Substitutions in a minibinder against a flavin reductase like protein

The starting design was a 70-residue minibinder that sat with its second and third helices, the loop between them and its C-terminal tail against a flavin reductase like domain-containing protein from Pseudomonadota.

Target sequence: MDAPPPRRQAMEGSSMSVTQQSFRAAMSHLAAAVNLITTDGPGGRAGMTASAVCSVTDSPPTLLTCINQSARLNALVKANGVFCVNILAAAHQELSGLFANSKEEMEARFAMGHWGRLVTGAPVLEEAPVCCDCRVTQAVEAGTHTVFLGEVVGLRVTEGEPDGLVYFRRAYHQLVTPRAAPAGK

Starting design: VEKISGEEYDRRGLELADQYNKGEITGKQFKEKMHELDKYRPNTHFASEKLAIKIREFFEKNPELNRSSP

Backbone model:
């Protein structure tokens, strides 16, 4: 029986200090769905592209999103107490780029796409595969970011099987579903 | 850091807005001071409607501070 390979071979990736730069590089390998986080209310309307979204619990339905404290969206979610997570499809790559560009005026961002409402008044992207409309239940300050927990109080799932939009290694990727046989299989 | 009450958060936020509107602090200083105040905000508290309206008016009057760029 051959000896197992040395652990050094299994760990051939570089070992490096944890810095802001090395952490960002490492996190770029964490493939993530691309979302638009939107809000509106007494504090005004804002939206921003984000990948830091995670399901927390289903009892009650709760998700989190992490927003940089320097972003206008951060201040306005705190002011409005609501946000919508608009999960994007591959077709929304251009819209994602627009909402990620800090140089774009908020009116210009919302001029692209078709926007409605569900429960909270947060903008809901009508063609998005999924929209999770949330009331903020907690907002926790963590270094440069705020972790917003939101109870999902409105949910919209669009019919169809659109290709997913994923961000991985600093690039957009389409998550293409293999073509399936017609219903009845 | 020790949190203040939600009522005290709102009161201090409205005081900052008043100082800004009176010209006692700049728009940049208002943004920085609100950020600092947020460290003391209770995790379950969000701005009162009065404070939210002041924040809205601030961003409307300061379009250069509305952008999210560093």

In the binder's second helix, His35 lay against target Gln69 and Asp38 formed a salt bridge with target Lys78. The connecting loop followed the target strand from Val136 to Glu141, while the third helix covered the target's Gly41 to Gly44 loop and its helical surface from Arg72 to Ala79. All structures and binding effects described here were computed, and would need confirming by experiment. Each candidate was made from, and compared with, the best design up to that point, called the parent sequence.

1. Glutamate in place of Phe59, in the binder's third helix, was expected to reduce affinity. The phenyl ring had rested against target Arg72, Ala75 and Leu76. Glutamate still reached Arg72 and Leu76, but lost Ala75 and made no salt bridge with the arginine. Despite that nearby positive charge, the patch seemed to call for a broad nonpolar side chain.

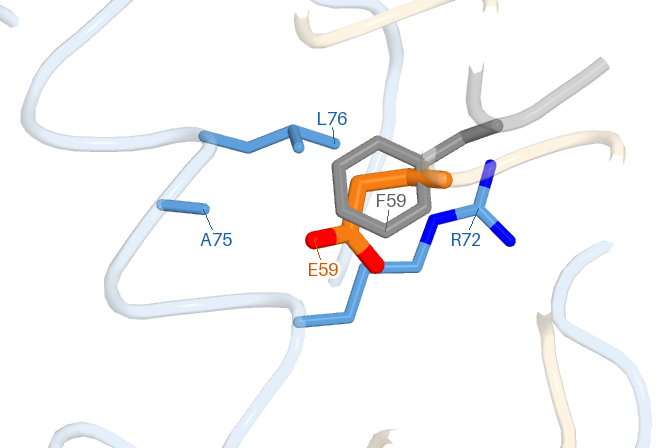
Glutamate in place of binder Phe59, with the old side chain gray, the new one orange, and target Arg72, Ala75 and Leu76 blue. The close-ups each come from a single predicted structure, whose polar contacts are dashed; the text counts only contacts that most of the models share.

2. With phenylalanine in place of Glu49, also in the third helix, the candidate was far inferior by the score. Glutamate had leaned on target Pro42. Aromatic rings often stack well against proline, but this binder could not be placed reliably on the target, so there were no contacts to explain the result.

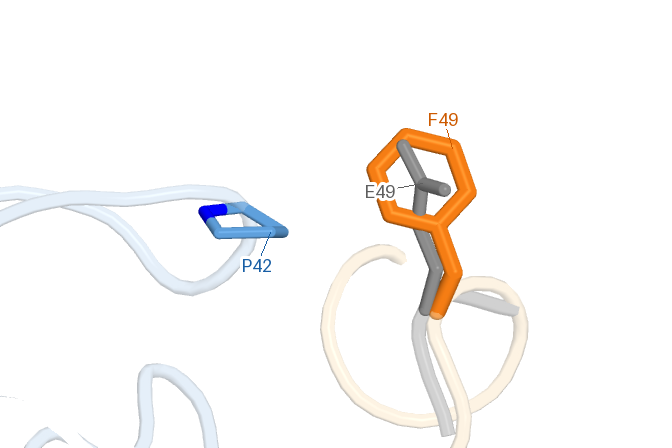
Phenylalanine in place of binder Glu49 beside target Pro42, with the candidate superimposed on the earlier design's pose.

3. Serine in place of Asn43, in the connecting loop, was expected to give a weaker binder. The main-chain hydrogen bond to target Ala139 survived, but the close fit against Ala139 and Val140 did not. Serine was probably too short to cover that part of the strand.

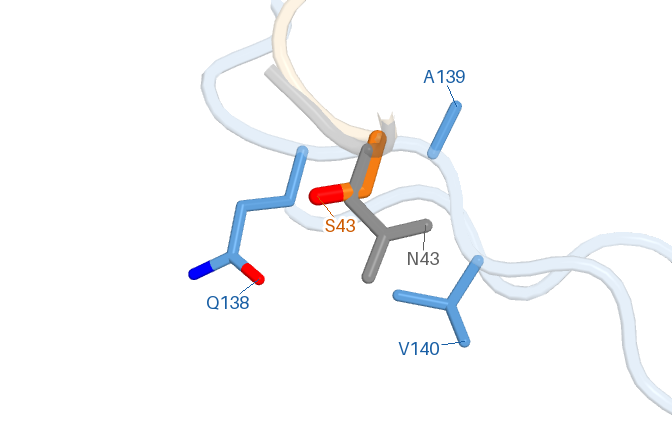
Serine in place of binder Asn43, alongside target Gln138, Ala139 and Val140.

4. Lysine in place of Asn43 was expected to reduce affinity sharply. Where asparagine had fitted against target Ala139 and Val140, this candidate had no trustworthy binding arrangement. Taken with the serine result, this suggested a site suited to a medium-sized neutral side chain.

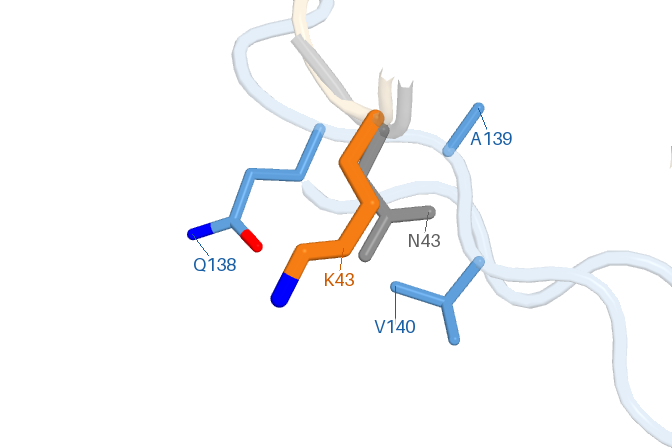
Lysine in place of binder Asn43, with target Gln138, Ala139 and Val140.

5. With aspartate in place of Asn66, in the binder's tail, the modelled interface improved. Asparagine had simply rested against target Arg72. Aspartate kept that contact and added a hydrogen bond to the Arg72 backbone and a salt bridge with target Arg109. A charge on a side chain of nearly the same shape apparently outweighed the loss of the hydrogen bond from binder Arg56 to target Gly41. This candidate became the parent sequence.

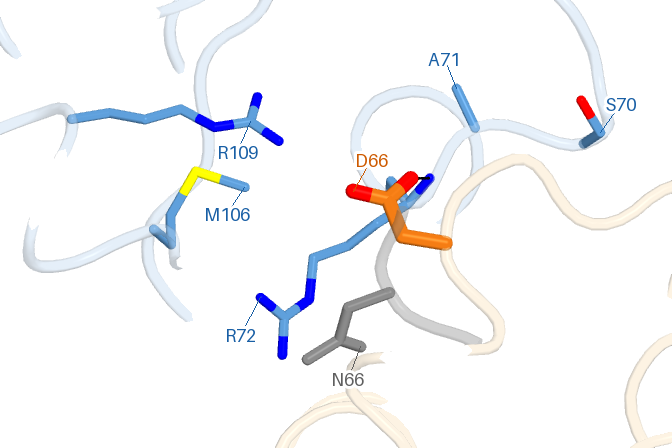
Aspartate in place of binder Asn66 near target Arg72, Met106 and Arg109, with the earlier binder superimposed on the new pose.

6. Tyrosine in place of Phe46, in the connecting loop, was inferior by the score. In the parent, the ring lay against target Lys78, Val136 and Gln138, whereas tyrosine met Asn80 and Gly81. The added hydroxyl may have been hard to accommodate between the target's helix and strand, displacing the ring.

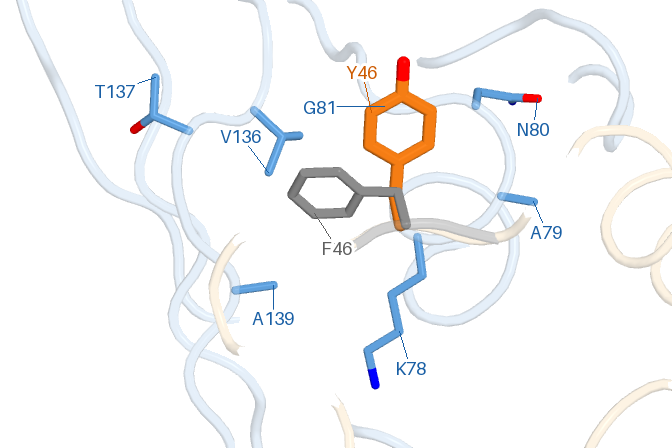
Tyrosine in place of binder Phe46, among target residues including Lys78, Asn80, Gly81 and Val136.

7. Isoleucine in place of His35 in the second helix, together with aspartate in place of Arg67 in the tail, was expected to enhance affinity. Isoleucine stayed against target Gln69, without the hydrogen bond histidine had made in the parent. Arg67 had touched target Met48, Ala71 and Ser102 and shared a main-chain hydrogen bond with Ser70. Aspartate gave up that packing and settled against Ser70, its backbone now bonding to the backbones of Ser70 and Ala71 and to the serine side chain. Binder Ala47 also slipped off target Ala79. The extra hydrogen bonding may have helped, but neither substitution was tested alone. Both were carried forward.

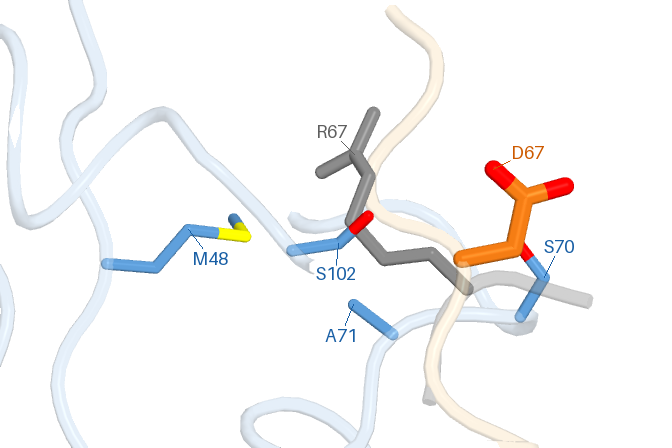
Aspartate in place of binder Arg67, with target Met48, Ser70, Ala71 and Ser102.

8. The modelled interface deteriorated with histidine in place of Asp66. The ring still touched target Arg72, but the hydrogen bond to its backbone and the salt bridge with target Arg109 were gone. Further along the tail, binder Asp67 lost its hydrogen bonds to target Ser70, and binder Ser68 left target Met48. The carboxylate therefore seemed to hold its neighbours in position too.

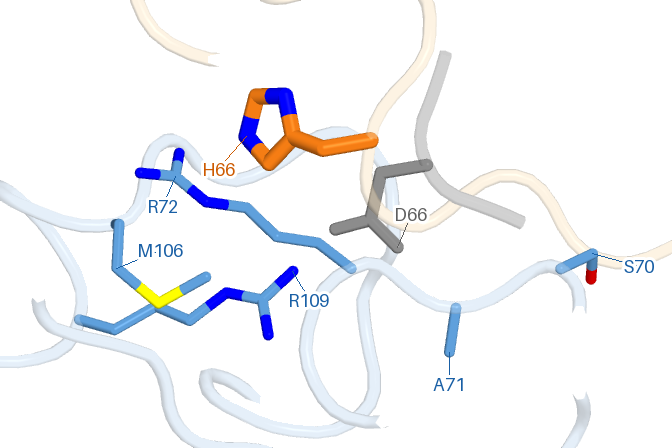
Histidine in place of binder Asp66, near target Ser70, Arg72 and Arg109.

9. The candidate with tryptophan in place of Phe59 was expected to be a stronger binder. The indole met the same target residues as the phenyl ring, Arg72, Ala75 and Leu76, while binder Ile55, a helical turn away, came into contact with target Ala79. The larger ring probably covered this surface more fully. Trp59 joined the parent sequence.

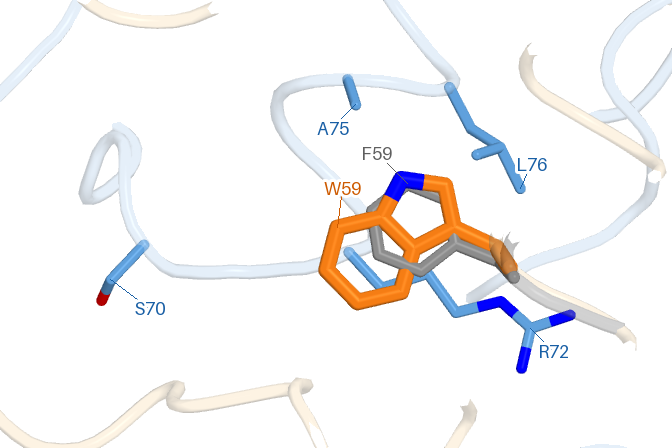
Tryptophan in place of binder Phe59, with target Ser70, Arg72, Ala75 and Leu76.

10. Glutamate in place of Asp38 in the second helix, with histidine in place of Arg41 in the connecting loop, was expected to reduce affinity. Like aspartate, glutamate paired with target Lys78 and sat near the negative charge of target Glu141. Histidine made no persistent contact, forfeiting arginine's salt bridge with Glu141 and its hydrogen bond to the backbone of target Ala139. Binder Asn43 also came off the strand, although binder Ala47 and Glu49 picked up target Ala79 and Pro42, respectively. The contacts pointed toward the missing arginine, but the two effects could not be separated.

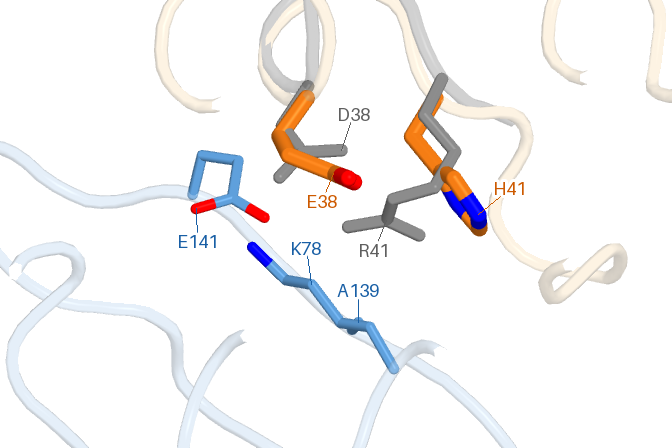
Glutamate in place of binder Asp38 and histidine in place of binder Arg41, with target Lys78, Ala139 and Glu141.

11. Phenylalanine in place of Ile35 gave a candidate inferior by the score. Both side chains lay against target Gln69, so the contacts did not explain the difference.

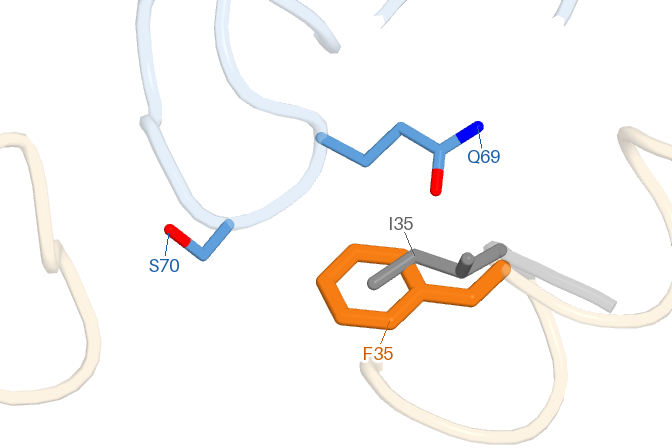
Phenylalanine in place of binder Ile35, beside target Gln69 and Ser70.

12. With methionine in place of Arg41, the binder was expected to be weaker. Methionine touched target Lys78 and removed a positive charge from its vicinity, but could replace neither the salt bridge with target Glu141 nor the hydrogen bond to target Ala139. Binder Asp38 and Asn43 lost their packing against Glu141 and Ala139, respectively, while binder Phe46 gained target Gly81. Arginine's polar contacts appeared to be worth more than any repulsion it suffered.

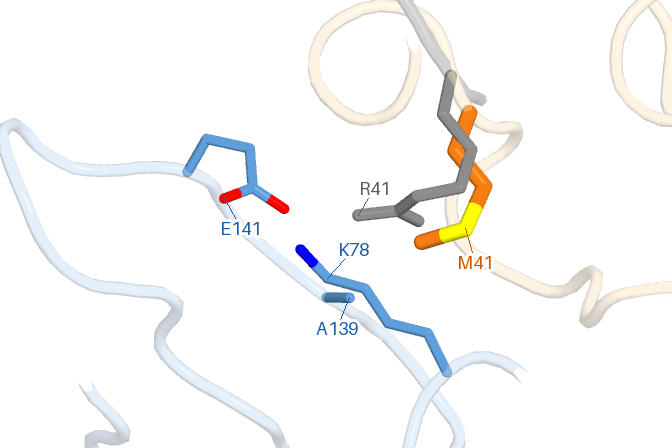
Methionine in place of binder Arg41, among target Lys78, Ala139 and Glu141.

13. With valine in place of Ile53 and asparagine in place of Trp59, both in the third helix, the modelled interface deteriorated severely. Position 53 only grazed target Pro42 in either form. Asparagine retained target Arg72 but lost Ala75 and Leu76, and packing also lapsed between binder Ile55 and target Ala79, and between binder Asn43 and target Ala139. Removing the ring was the likelier cause, in keeping with the earlier glutamate at 59, though valine may have contributed.

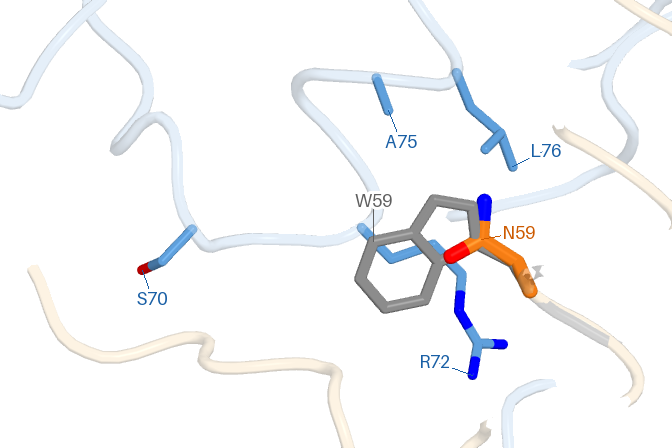
Asparagine in place of binder Trp59, with target Ser70, Arg72, Ala75 and Leu76.

14. Histidine in place of Lys31, in the second helix, was expected to leave affinity about unchanged. Both residues lay against target Ser70 and hydrogen bonded to its backbone, suggesting that either donor could serve. The parent sequence kept lysine.

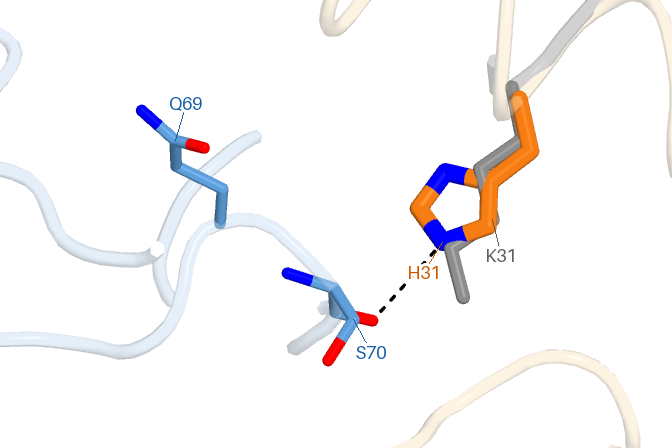
Histidine in place of binder Lys31, beside target Gln69 and Ser70.

15. Glycine in place of Ser68, in the tail, was roughly equivalent by the score. Serine had rested on target Met48, whereas glycine only brushed Met48, Ala71 and Ser102. The serine side chain seemed to contribute little, and the substitution was not carried forward.

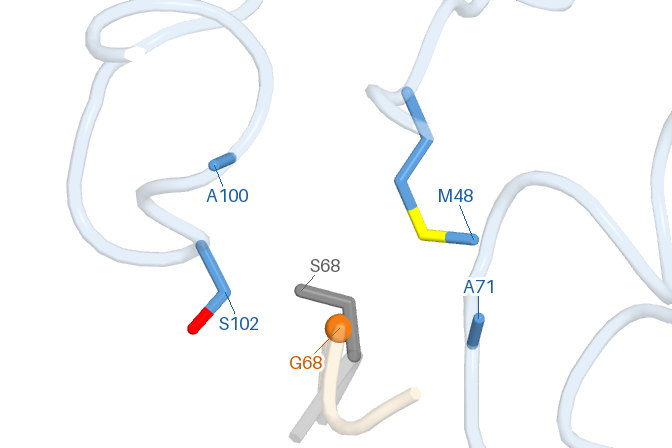
Glycine in place of binder Ser68, with target Met48, Ala71, Ala100 and Ser102.

16. Arginine in place of Ala47 in the connecting loop, combined with leucine in place of Asp66, was expected to give a much weaker binder. Arginine kept the main-chain hydrogen bond with target Lys78, lay against Lys78 and Ala79, and bonded to the backbone of target Ala75. Leucine still touched target Arg72 but lost the hydrogen bond there and the salt bridge with target Arg109. Binder Asn43 and Phe46 both lost packing against target Ala139, and Phe46 also left Lys78. Losing the carboxylate probably hurt, as it had with histidine, but the arginine may also have disturbed the loop.

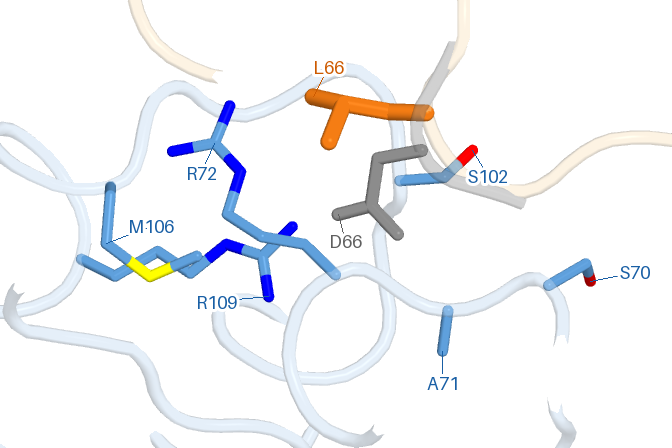
Leucine in place of binder Asp66, near target Arg72, Met106 and Arg109.

The best design overall was candidate 9, which carried Ile35, Trp59, Asp66 and Asp67. It was far superior to the starting design by the score, and its interface was predicted with confidence.

Final design: VEKISGEEYDRRGLELADQYNKGEITGKQFKEKMIELDKYRPNTHFASEKLAIKIREFWEKNPELDDSSP

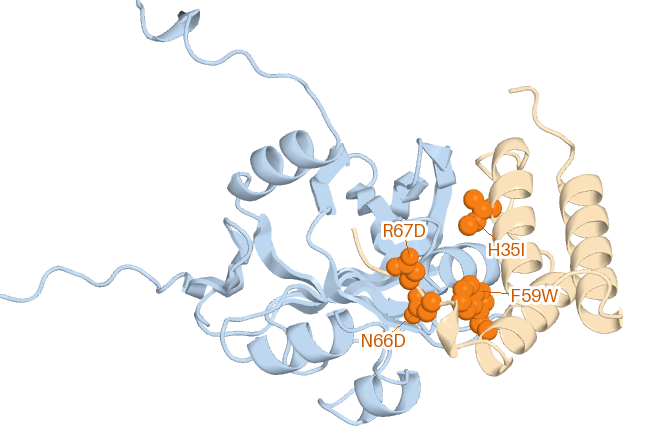
The whole final complex, with the target pale blue, the binder pale orange and the side chains that differ from the start as orange spheres.

Against this target, the predictions favored a large aromatic residue at binder position 59, tryptophan over phenylalanine, covering target Arg72, Ala75 and Leu76. They favored aspartate at 66, linking the target's Arg72 backbone and Arg109. In the binder's connecting loop, they preferred arginine at 41 for target Glu141 and Ala139, asparagine at 43 along the strand, and phenylalanine at 46 between target Lys78 and Val136. Binder Ile35 and Asp67 were favored as a pair, while histidine at 31 and glycine at 68 were tolerated. The predictions argued against smaller polar residues at 59, removing the charge at 41 or 66, serine or lysine at 43, tyrosine at 46, and phenylalanine at 35 or 49.